The target was an acyl-CoA dehydrogenase family protein from an unclassified Novosphingobium.

Target sequence: MSNPGMDADVFEQFIDQLKRYVRDRLLPAEAQVIADDRIPDDLLAEMRDMGLFGLTMPVEYGGSGMNVSQYVETIRVLSYALPAYRSITSINLGMVCSALVKSGTEEQKAEWLPRLAAGEIA

Starting minibinder sequence: MREEFKRVLERIAAEGDPYIRGEMLQAAIEEPLEHFPEPEVRRLQSRAMTPQEKLDFMWAFLN

All structures and effects on binding described here came from computation rather than experiment.

The first variant, M24V, replaced a methionine in the binder's second helix that rested against target V72 and R76. The modelled interface deteriorated, and the starting design remained the baseline. No reliable binding mode emerged, perhaps because the short, branched valine could not fill the space occupied by the flexible methionine.

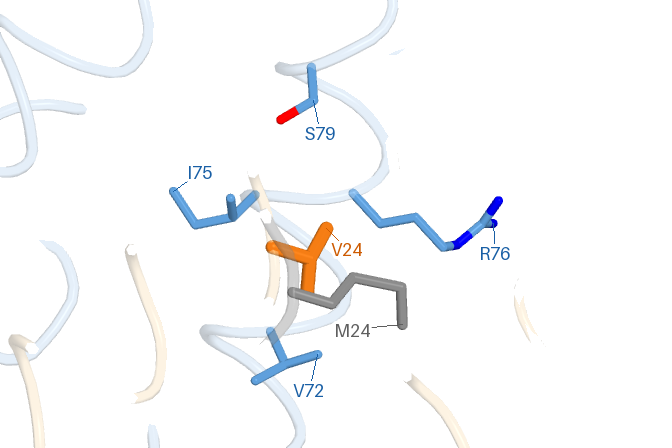
M24V near target V72, I75, R76 and S79, with the old side chain gray, the new one orange and target residues blue. Each close-up shows one of several predicted models, with close polar atoms joined by dashes; the text goes by what most predictions agree on, which may be fewer bonds.

E31L, further along that helix, removed a glutamate that hydrogen-bonded to target T56 and lay against T56 and Y71. This variant came out ahead in the prediction and became the baseline. Leucine kept both neighbours and also reached target V68, which binder P32 no longer touched. This largely nonpolar patch probably suited a hydrocarbon side chain better than a partly buried charge, even at the cost of a hydrogen bond.

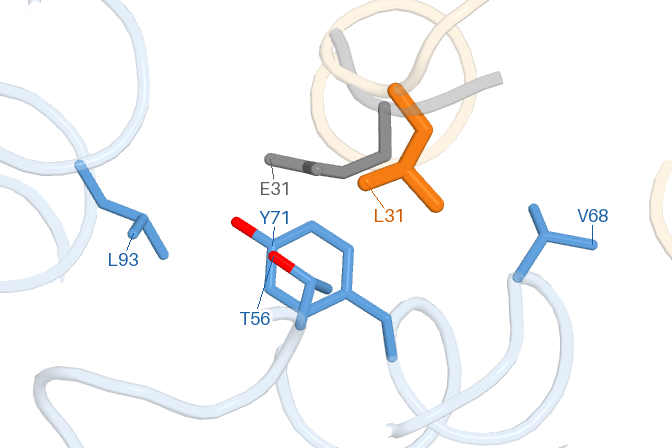
E31L with target T56, V68, Y71 and L93.

E34L changed a second-helix glutamate that only grazed target M1 and S2. The result was inferior by the score and could not be placed confidently on the target. Such faint original contacts did not explain the setback.

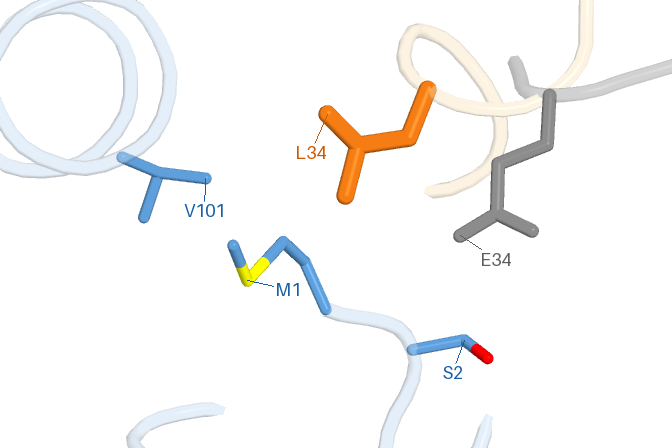
E34L, superimposed on the baseline pose, near target M1, S2 and V101.

E23Q+E34L+H35E combined that mutation with two others in the same helix. Binder E23 had touched target S79 and held R86 through a salt bridge and a backbone hydrogen bond, while H35 had no persistent partner. The combination fell behind in the prediction. Q23 still touched S79 and hydrogen-bonded to R86, without the salt bridge; L34 met target K102, and E35 brushed target M1. Binder E30 traded a hydrogen bond to target Y71 for one to S90. E34L, unfavorable alone, may have contributed to the decline.

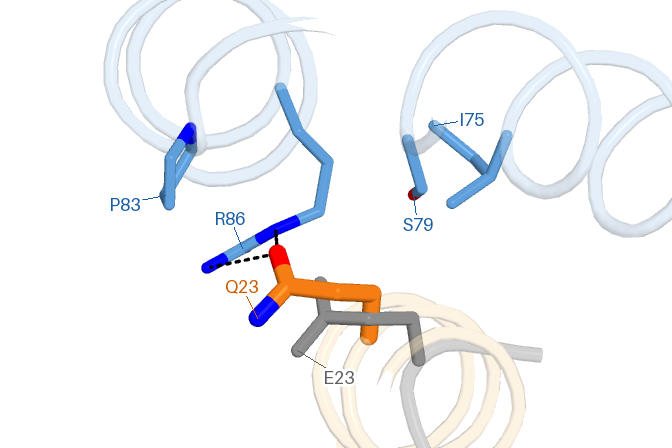
E23Q with target I75, S79, P83 and R86.

I20M+M24K+A28L altered one face of the second helix, where I20 lay against target R76, S79 and Y80, M24 against V72 and R76, and A28 just within reach of V68 and V72. The modelled interface deteriorated sharply, leaving no credible pose. A lysine between nonpolar V72 and positive R76 was a plausible cause, although the mutations were not separated.

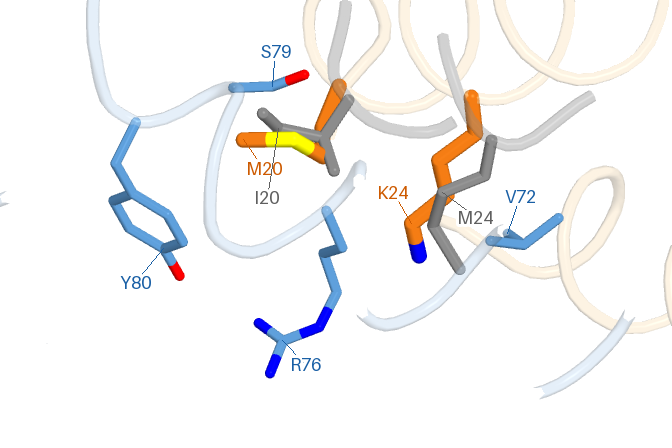
I20M+M24K with target V72, R76, S79 and Y80.

In the first helix, V8I enlarged a valine nestled against target V68, S69 and V72. By the score, it was inferior to the baseline. Isoleucine retained V68 and S69 but lost V72, and binder F5 came away from V68. The extra carbon may have nudged the helix out of a close fit.

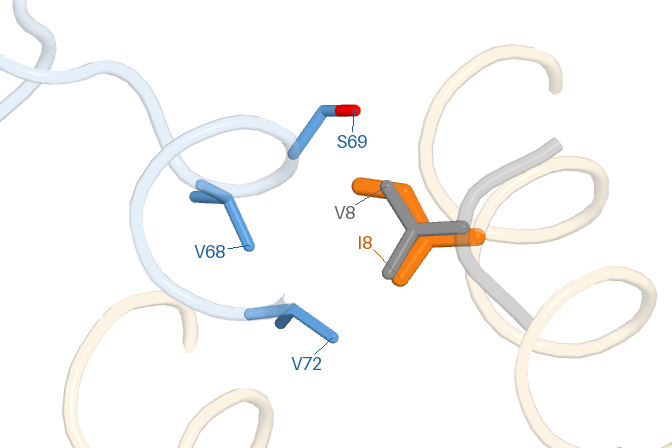
V8I with target V68, S69 and V72.

I20Y put an aromatic ring in place of the isoleucine contacting target R76, S79 and Y80. The prediction placed it behind the baseline. Tyrosine kept the same partners, and binder E15 gained a salt bridge to R76, but binder V8 lost target V72 and E23 lost its backbone hydrogen bond to target R86. The bulkier ring apparently disturbed the seating of both helices.

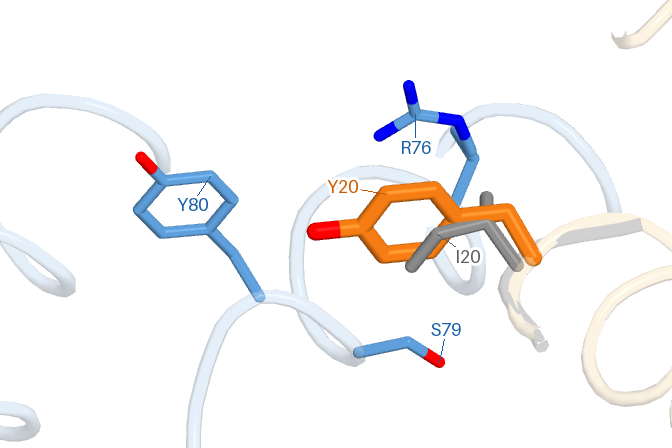
I20Y with target R76, S79 and Y80.

Y19H exchanged the neighbouring tyrosine, which skimmed target S79 and P83. Here the modelled interface deteriorated, even though histidine hydrogen-bonded to the backbone of S79 and binder M1 met target S2. The contacts offered no clear reason, but an added hydrogen bond was evidently no guarantee of progress.

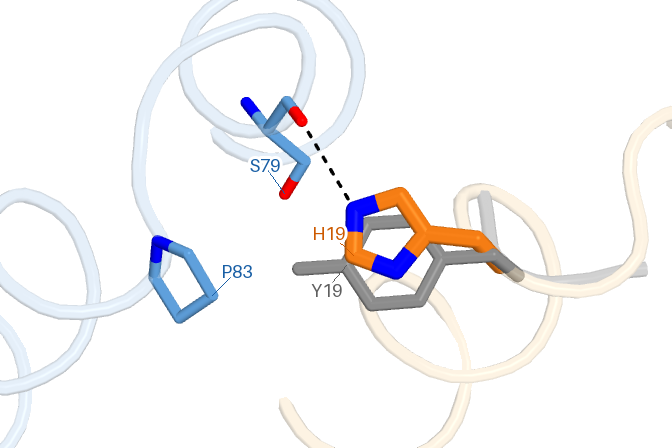
Y19H with target S79 and P83.

E4D+Y19I+E34A changed three peripheral residues: first-helix E4 lightly touched target N67, V68 and S69, Y19 bordered S79 and P83, and E34 bordered M1 and S2. The variant came out far behind in the prediction, with no dependable placement. Those slight contacts could not account for so large a loss, though aspartate and isoleucine may have made the helices less stable.

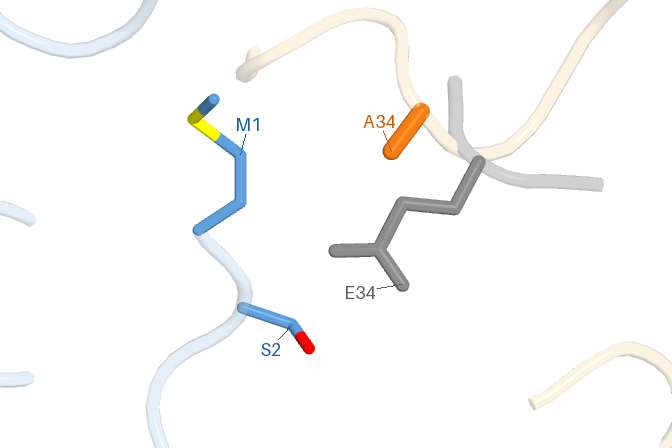
E34A near target M1 and S2.

I20G+E23K+E30P replaced the isoleucine beside target R76, S79 and Y80 and both glutamates paired with target R86, of which E30 also hydrogen-bonded to Y71. It was greatly inferior by the score, and its pose was uncertain. Each mutation was suspect: glycine removed packing, lysine brought like charge toward R86, and proline tends to break helices.

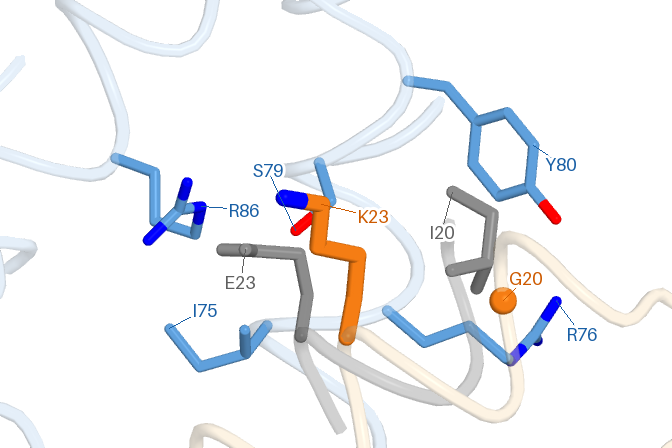
I20G+E23K with target I75, R76, S79, Y80 and R86.

E30R on its own reversed the charge of the glutamate linking target Y71 and R86. The modelled interface deteriorated, and no convincing arrangement was found. Replacing a salt bridge with repulsion between two arginines was the likely cause.

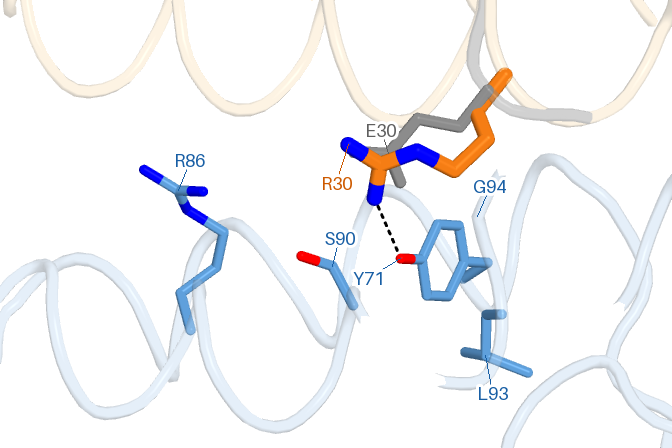
E30R with target Y71, R86, S90, L93 and G94.

E23Q+P32F+H35E again neutralized the glutamate contacting target S79 and R86, and changed two second-helix residues without lasting target contacts. This variant came out far ahead in the prediction and was carried forward as the baseline. Q23 kept S79 and the backbone hydrogen bond to R86, giving up the salt bridge, while F32 and E35 found no stable partners. Binder E4 now lay against target N67 and hydrogen-bonded to the backbone of V68, binder M1 met target S2, and I12 loosened from target V72. The earlier E23Q+E34L+H35E differed only in having P32 and L34, so the contrast arose from F32, the retained E34, or both. Removing proline may have steadied the helix, but P32F was never tested alone.

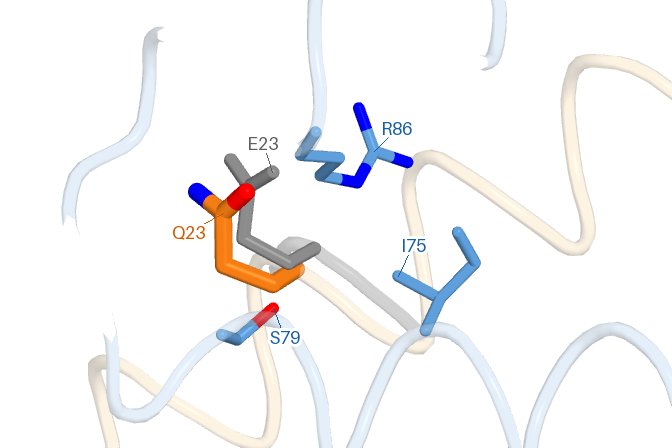
E23Q with target I75, S79 and R86.

I12Y enlarged a first-helix residue that now barely reached target V72. Against the new baseline, it was markedly inferior by the score. Tyrosine made no sustained target contact, and although binder M1 reached target V68, E4 lost its hydrogen bond to that residue's backbone. The ring may have upset the positioning of the first helix.

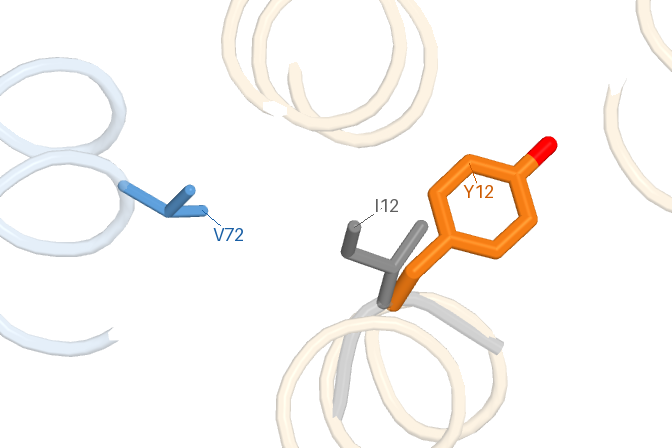
I12Y near target V72.

E15A+A28S+E30Y changed a loop glutamate at the edge of target R76, an alanine just touching V72, and the glutamate bound to Y71 and R86. The prediction put this combination behind. Neither A15 nor Y30 engaged the target consistently, and S28 remained marginal. Binder L31 also lost target T56, and E34 lost target S98. Removal of the E30 salt bridge was a likely contributor, consistent with E30R.

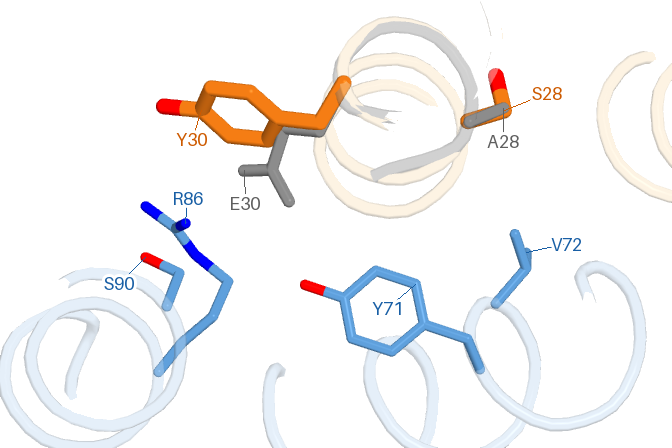
A28S+E30Y with target Y71, V72, R86 and S90.

I12H+I20Q+M24D introduced polar side chains where I12 grazed target V72, I20 met R76, S79 and Y80, and M24 covered V72 and R76. The modelled interface deteriorated severely, yielding no trustworthy pose. Together the mutations probably stripped away nonpolar packing that a possible attraction between aspartate and R76 could not replace.

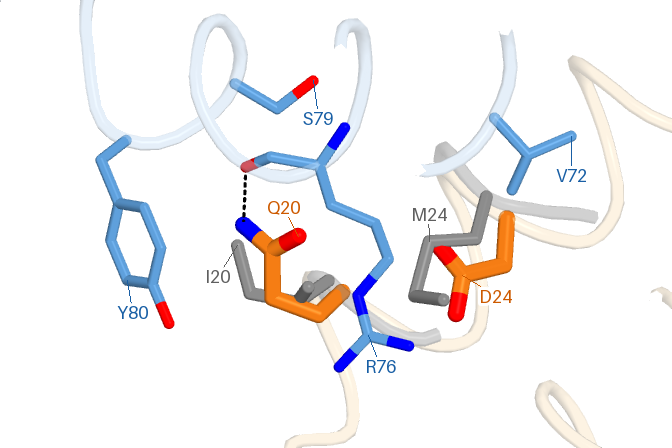
I20Q+M24D with target V72, R76, S79 and Y80.

M1Q+F5Y+L33Y altered the binder's terminal methionine, which touched target S2, a first-helix phenylalanine against target V68, and a second-helix leucine with no regular contact. It came out about level in the prediction, so the baseline stood. Y5 preserved the V68 contact, Q1 only brushed S2, Y33 stayed unengaged, and binder E34 lost target S98. Retaining an aromatic ring against V68 may have helped make the combination tolerable.

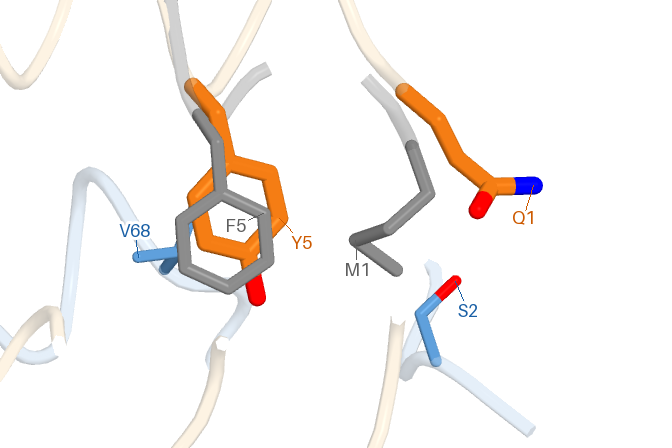
M1Q+F5Y with target S2 and V68.

The best design overall was therefore E23Q+E31L+P32F+H35E, which was far superior to the start by the score and had a confidently predicted interface.

Final sequence: MREEFKRVLERIAAEGDPYIRGQMLQAAIELFLEEFPEPEVRRLQSRAMTPQEKLDFMWAFLN

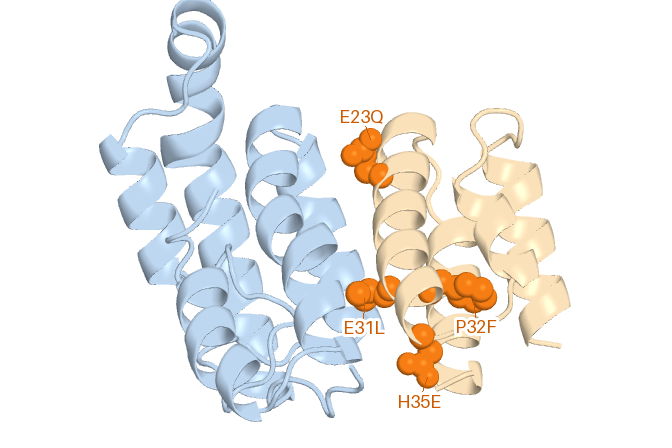
The final complex, with the target pale blue, the binder pale orange and the side chains differing from the start as orange spheres.

Overall, the predictions favored closely fitted nonpolar side chains along the target helix running from V68 to Y80. On the binder, these were an aromatic residue at 5 against V68, valine at 8 against V68 and V72, isoleucine at 20 against R76 and Y80, methionine at 24 across V72 and R76, alanine at 27 against Y71 and I75, and leucine at 31 among T56, V68 and Y71. Around them, the preferred design paired binder E30 with target R86 and Y71, R11 with target E73, and E4 with the target backbone at V68, although position 11 was never varied, nor was 27. Glutamine could serve at 23, in the company of F32 and E35. The predictions argued against extra bulk at 8, 12 and 20, a shorter or charged residue at 24, loss of the acid at 30, histidine at 19 and leucine at 34.